# Substitutions in a minibinder against a Paenibacillus immunity protein

The target is immunity protein 50 of a polymorphic toxin system from Paenibacillus sp. CF384. Its site combines a partly hydrophobic helix with loops bearing charged side chains and accessible backbone.

Target sequence: MWVDCLDRNIFIKSLYREVPHLKDIRINGLSIKDEGNRVTLGFDMPYYAEFPPQKWSGLGYRLIFVEVDLFGIKELAIKSSKNTYRGDILIEKDDNHILNVKIEGAVNATIQAECGLIQRVSAY

Starting 68-residue minibinder: MIRIIDVIRRDHEDAFDLAEAIYEEFGKEFNQDLFNEAMDEAKARSDGDFDFKVFRDLLIKRVEEDDQ

This is the structural model for those sequences.
């Protein structure tokens, strides 16, 4: 599962019986920081939490936002011919423990990083 | 000094709130494998629903075993 490649994954795992695959995902943002050594990827989960925390009850939330930070960037390539980014997100570790993130769809990206973590999980 | 077991035994409503409390107090020092293993076992015991009390009891057991 893609979450097993990332640090700080206990939050997202607490929201779902099985964390869904990231197919046809609305991509909210992709940011390059720290002179290219940090990439931040923001996206919506494909559906709302199955086990939402009680503090979210009655607030009208319908979506889950996830922000992933990637560090130690070894490769970054982004190509887009559209606005309104949507696509599949694939996250894997290879045999050398390098994190490989691939986005395929309305935006195409390849990102290789030394590590990554789930910086934020929120409802809106 | 706050112990992890003391945080887990507080009056939490759900696993997400418990995760927040753990991370706020211990951050990277917490062994996330203990949380995820207890979570996976609790999910395997259920038939589609999630029982927070079962999860918390399993987490307590794993944390106590890890301290030994």

Target Ile10, Phe11, Lys13 and Ser14 lie on that helix, flanked by Asp7, Arg8 and Asn9 on one side and Tyr16 and Arg17 on the other. Target Phe51, Pro53, Lys55 and Val121 complete the site. All structures are modeled, and the effects on binding are estimates that no experiment has tested.

Each mutant is made from and compared with the incumbent, the best design so far, and its substitutions are discarded unless stated otherwise. Residues belong to the binder unless assigned to the target.

1. Asp14Asn changes a loop residue touching target Pro53 and the Gln54 backbone, while Phe16Val removes a helix 2 ring nestled against target Phe11, Leu15, Pro53, Trp56 and Val121. Computed binding drops sharply. No reliable complex emerges, and either the lost charge or the lost bulk could be responsible.

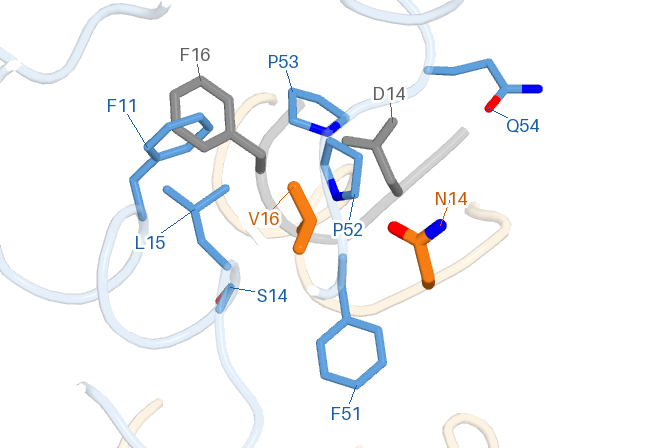
Phe16Val and Asp14Asn, with old side chains gray, new ones orange, and target residues including Phe11, Pro53 and Gln54 blue. In every panel, a dashed line is a polar contact in that particular model; the text follows the consensus of the predictions, so the two can differ.

2. Phe35Trp and Asn36Ser alter helix 3, where Phe35 touches target Ile10 and Asn36 contacts target Asn9 and Lys13. The pair is predicted to be deleterious. Trp35 still meets target Ile10, whereas Ser36 hydrogen-bonds to target Lys13 instead of Asn9, possibly a poorer exchange.

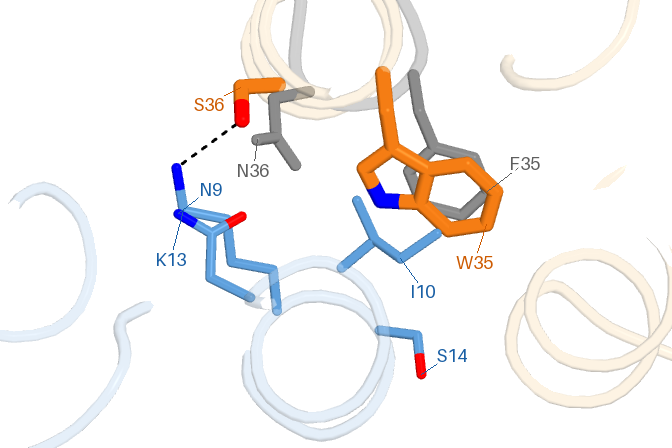
Asn36Ser and Phe35Trp beside target Asn9, Ile10 and Lys13.

3. Met39Glu replaces a helix 3 contact with target Ser14, and Phe50Ile a loop contact with target Phe51. A much weaker binder is expected. Its placement is uncertain; burying a carboxylate and losing aromatic packing are both plausible costs.

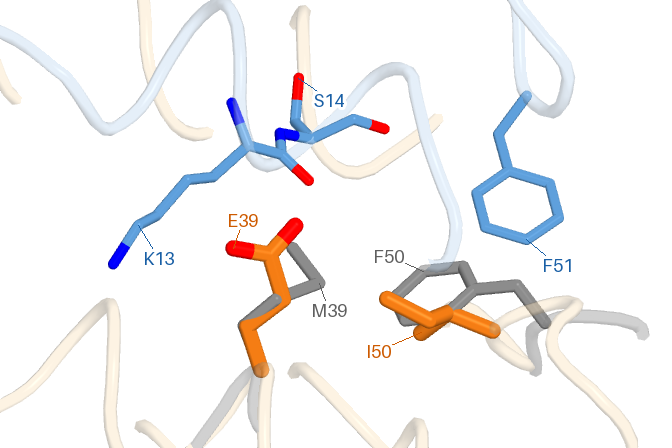
Met39Glu and Phe50Ile overlaid on the incumbent's pose, near target Ser14 and Phe51.

4. Lys28Arg changes a loop residue without a steady partner, and Lys43Arg a helix 3 residue hydrogen-bonded to the backbone of target Lys13, Tyr16 and Arg17. Computed binding falls steeply. Arg28 gains a salt bridge to target Asp7, but Arg43 trades the backbone of target Arg17 for that of Ser14, and Ser46 loses its bond to target Arg17. The broader guanidinium group may fit this backbone poorly.

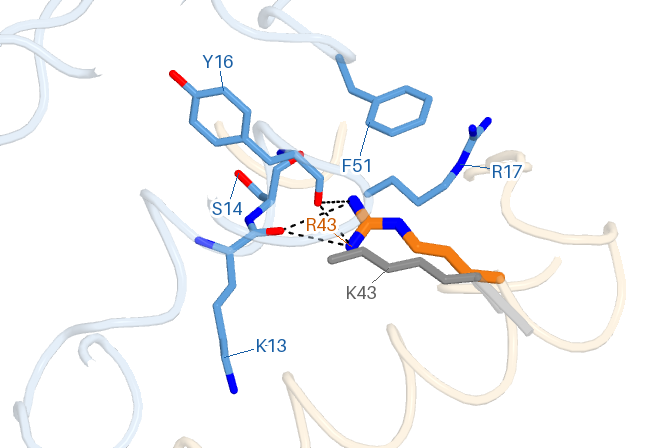
Lys43Arg among target Lys13, Ser14, Tyr16 and Arg17.

5. Asp14Gln neutralizes the residue beside target Pro53 and Gln54, and Ala15Val enlarges a helix 2 residue that grazes target Ser14. The prediction is strongly deleterious. No dependable binding mode is found, perhaps reflecting the missing charge or valine's low helix propensity.

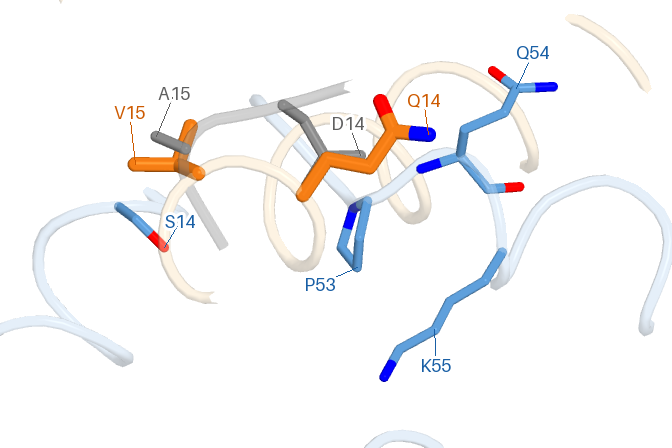
Asp14Gln and Ala15Val overlaid on the incumbent's pose, near target Ser14, Pro53 and Gln54.

6. Phe16Ile replaces the ring lying against target Phe11 and its hydrophobic neighbors, while Ala19Val enlarges a helix 2 contact with target Ile10 and Phe11. Computed binding goes down. Ile16 retains only target Phe11, and Val19 only target Ile10. A new salt bridge from Asp14 to target Lys55 apparently fails to offset the reduced packing.

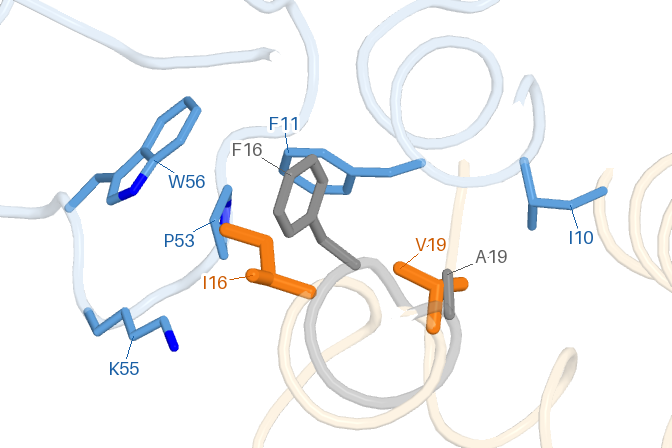
Phe16Ile and Ala19Val near target Ile10, Phe11 and Lys55, with the old binder overlaid on the new pose.

7. Phe16Met exchanges the same ring for a flexible chain, and Glu20Pro removes a helix 2 residue that touches target Phe11 and pairs with target Lys55. This mutant is expected to bind far more weakly. It cannot be placed reliably, plausibly because proline disrupts the helix.

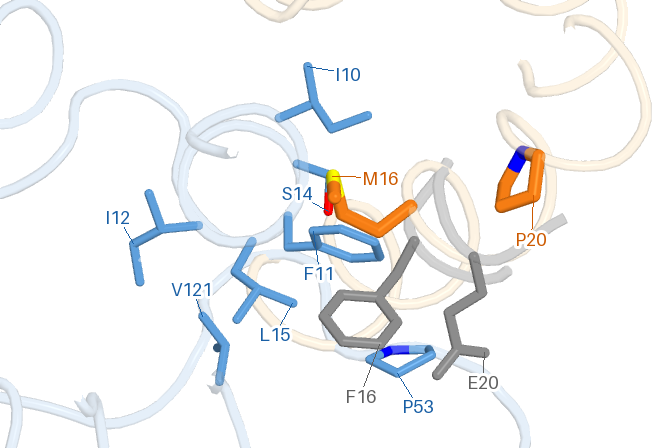
Phe16Met and Glu20Pro overlaid on the incumbent's pose, near target Phe11, Leu15 and Pro53.

8. Ala15Val, near target Ser14, accompanies Tyr23Phe, which removes the hydroxyl from a helix 2 ring resting on target Arg8 and Phe11. Computed binding declines greatly. There is no trustworthy model of the contacts. Val15, shared with mutant 5, is a suspect, although the hydroxyl may also matter.

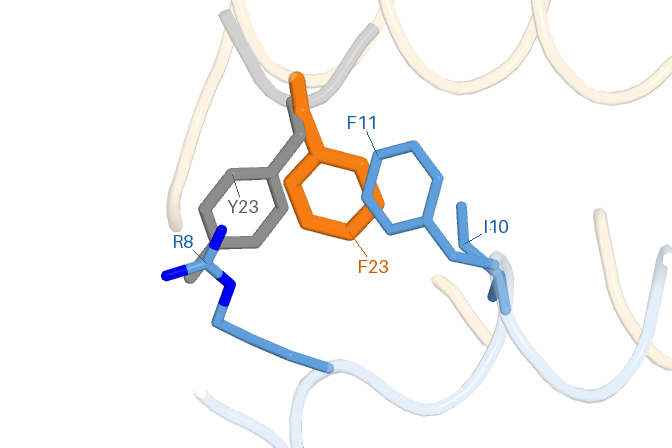
Tyr23Phe beside target Arg8, Ile10 and Phe11.

9. Phe16Glu puts an acid where the ring meets the patch around target Phe11, while Glu20Ala removes an acid paired with target Lys55. The combination is predicted to be roughly neutral. Ala20 makes no steady contact, but Glu16 still touches target Phe11 and joins Asp14 and Asp17 in salt bridges to target Lys55. These may compensate for the lost packing.

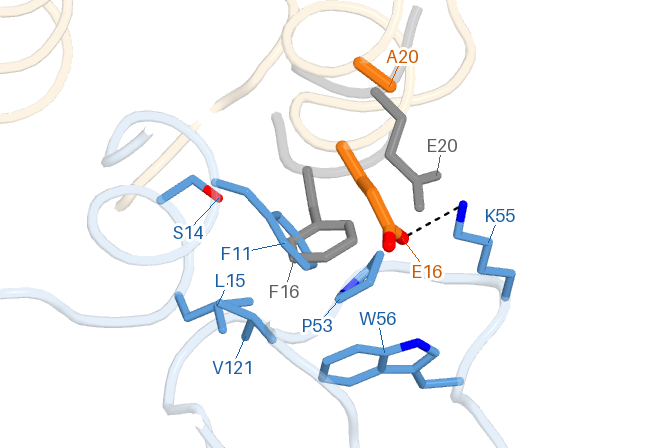
Phe16Glu and Glu20Ala near target Phe11, Pro53 and Lys55.

10. Asp14Asn, beside target Pro53 and Gln54, is combined with Asp17Asn, at a helix 2 position that brushes target Pro53 and Lys55. A far weaker binder is expected. No convincing complex forms in the model. Since both substitutions nearly preserve shape, negative charge near target Lys55 probably matters.

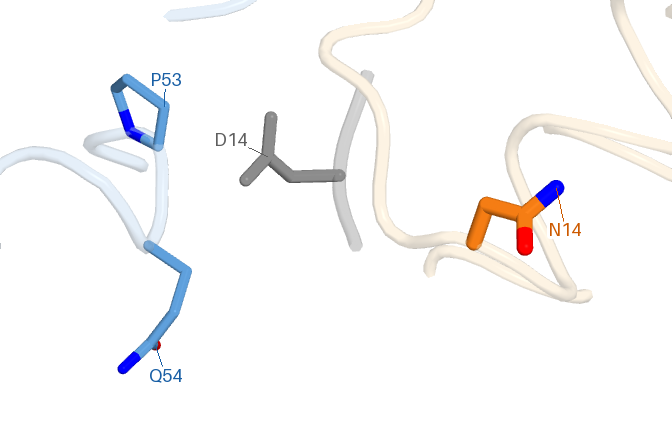
Asp14Asn overlaid on the incumbent's pose, beside target Pro53 and Gln54.

11. Phe16Glu again replaces the ring against target Phe11, now with Glu29Asp in a loop position lacking steady contacts. Computed binding goes up, and this mutant becomes the incumbent. Glu16 touches target Phe11, Glu16 and Asp14 pair with target Lys55, and Tyr23 gains a hydrogen bond to the target Ile10 backbone. Retaining Glu20 may explain the advantage over mutant 9, although Asp29 could contribute.

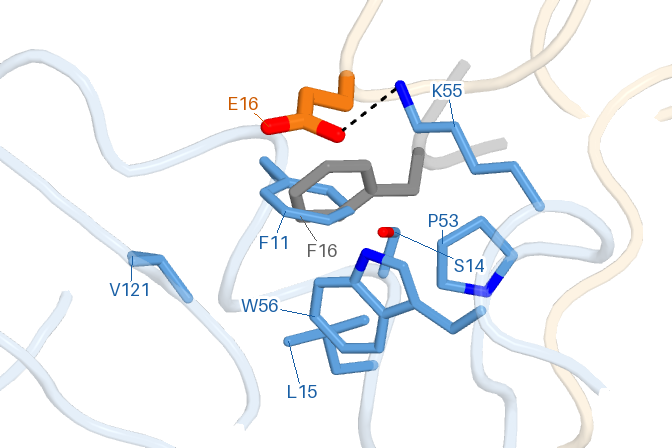
Phe16Glu near target Phe11, Pro53 and Lys55.

12. Asp40Ser changes a helix 3 residue skimming target Lys13, and Lys43Asp reverses the charge bonded to the backbone of target Lys13, Tyr16 and Arg17. The pair is predicted to be highly deleterious. The binding mode is unresolved, but a short carboxylate is unlikely to replace lysine as a donor to backbone carbonyls.

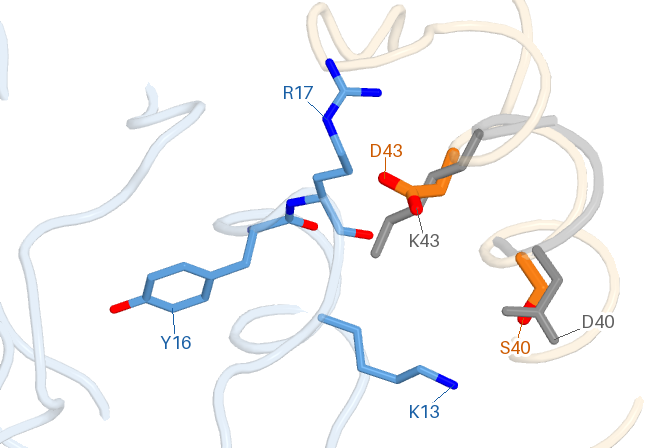
Lys43Asp and Asp40Ser overlaid on the incumbent's pose, near target Lys13, Tyr16 and Arg17.

13. Gln32Glu charges a helix 3 residue that touches target Asp7 and bonds to the backbone of target Leu6 and Arg8. Gly48Gln alters a loop in slight contact with target Arg17 and Phe51. The result is predicted to be beneficial, and both substitutions enter the incumbent. Glu32 sits near the like-charged target Asp7 and Gln48 remains peripheral, so their own contacts do not explain the gain. New packing of Lys28 against target Asp7 and Phe30 against target Ile10 may help, though other contacts are lost.

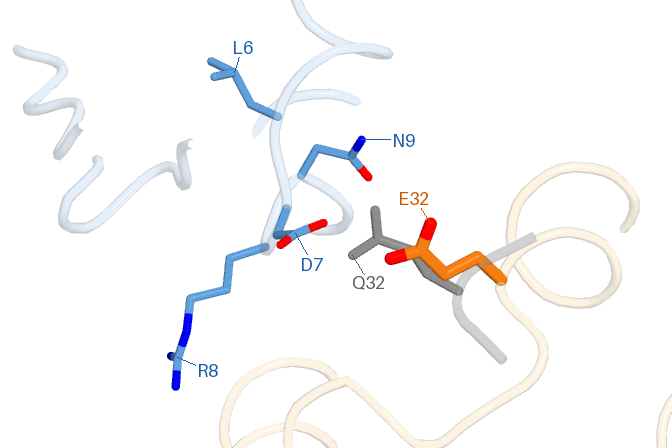
Gln32Glu beside target Leu6, Asp7, Arg8 and Asn9.

14. Val7Leu changes a helix 1 residue without steady target contact, and Met39Leu a side chain spanning target Ile10, Lys13 and Ser14. Computed binding drops substantially. Leu39 no longer reaches target Ile10, suggesting that unbranched methionine fits better, but Leu7 could also disturb the binder's fold.

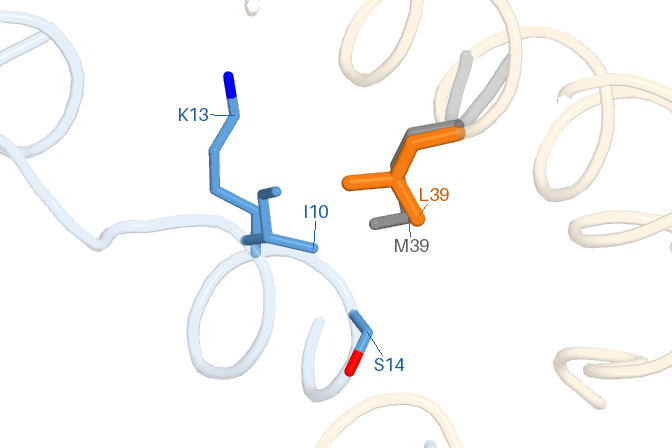
Met39Leu against target Ile10, Lys13 and Ser14.

15. Asn36Gln lengthens a hydrogen-bonding partner of target Lys13, while Asp49Ala trims a loop residue at the fringe of target Arg17 and Phe51. A weaker binder is expected. Gln36 keeps the bond, and Ala49 grazes only target Phe51. Removing an acid near target Arg17 may be the cost.

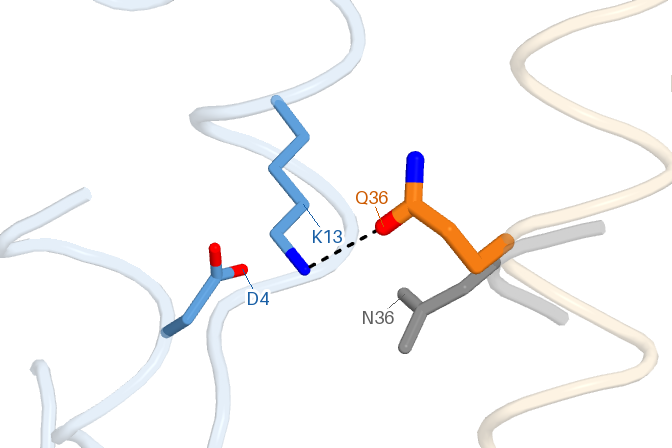
Asn36Gln near target Asp4 and Lys13.

16. Tyr23Asp removes a residue that lies against target Arg8 and Ile10 and bonds to the backbone of target Asn9 and Ile10. Asp47Trp enlarges a loop residue whose backbone bonds to target Arg17. The predicted effect is severely deleterious. No credible pose remains, with the loss of tyrosine's combined packing and bonding a plausible cause.

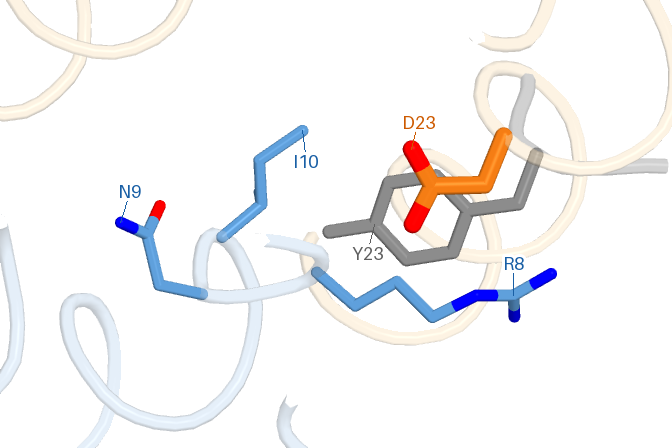
Tyr23Asp overlaid on the incumbent's pose, beside target Arg8, Asn9 and Ile10.

17. Val7Leu, outside the interface, is paired with Asp49Ala, at its margin by target Arg17 and Phe51. Computed binding goes down sharply. The contacts are essentially unchanged and offer no explanation. Both Leu7 mutants fare very poorly, hinting at an effect within the binder.

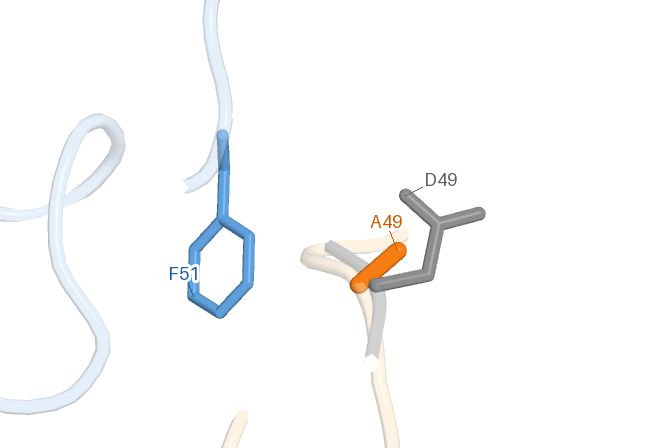
Asp49Ala beside target Phe51.

18. Asn36Thr and Asp47Gln replace hydrogen-bonding partners of target Lys13 and Arg17, respectively. The mutant is expected to be a much weaker binder. Thr36 keeps its bond, but Gln47 and Lys43 each lose a bond to target Arg17, and Met39 loses contact with target Lys13. This end of the interface may have loosened.

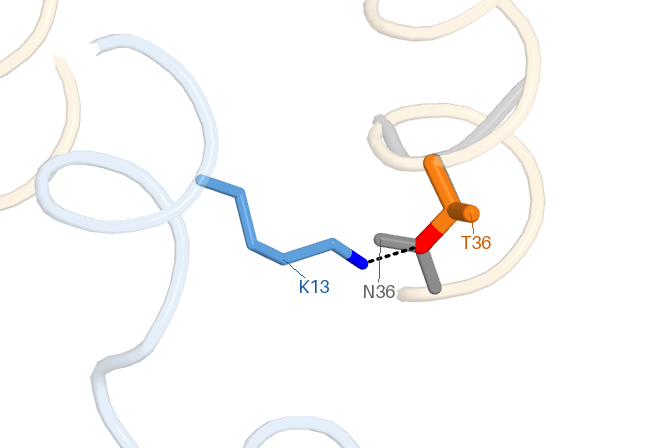
Asn36Thr beside target Lys13.

The best design overall is mutant 13, carrying Phe16Glu, Glu29Asp, Gln32Glu and Gly48Gln. Its interface is confidently modeled, and it is predicted to bind more strongly than the start.

Final sequence: MIRIIDVIRRDHEDAEDLAEAIYEEFGKDFNEDLFNEAMDEAKARSDQDFDFKVFRDLLIKRVEEDDQ

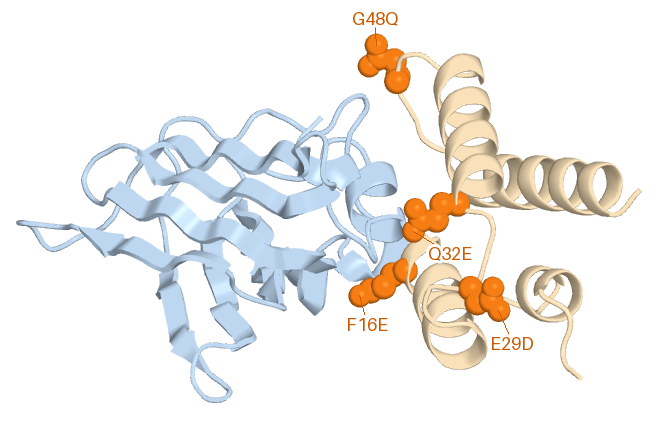
The final complex, with the target pale blue, the binder pale orange, and side chains differing from the start as orange spheres.

The predictions favor acids at binder positions 14 and 16 facing target Lys55, with Asp17 and Glu20 retained nearby; a ring at 16 is dispensable. Around target Ile10 they favor small Ala19, aromatic Phe30 and Phe35, flexible Met39, and Tyr23, which both packs and hydrogen-bonds. Lys28 pairs with target Asp7, Asn36 bonds to target Lys13, and Phe50 covers target Ser14 and Phe51. Lysine appears to suit position 43, bonding to the target backbone while the binder's backbone at 46 and 47 engages target Arg17.

The predictions disfavor neutralizing Asp14, introducing β-branched residues or proline into helix 2, replacing Tyr23, Asn36, Met39 or Lys43, and substituting leucine for Val7. Because every mutant carries paired substitutions, these preferences for individual positions remain inferences.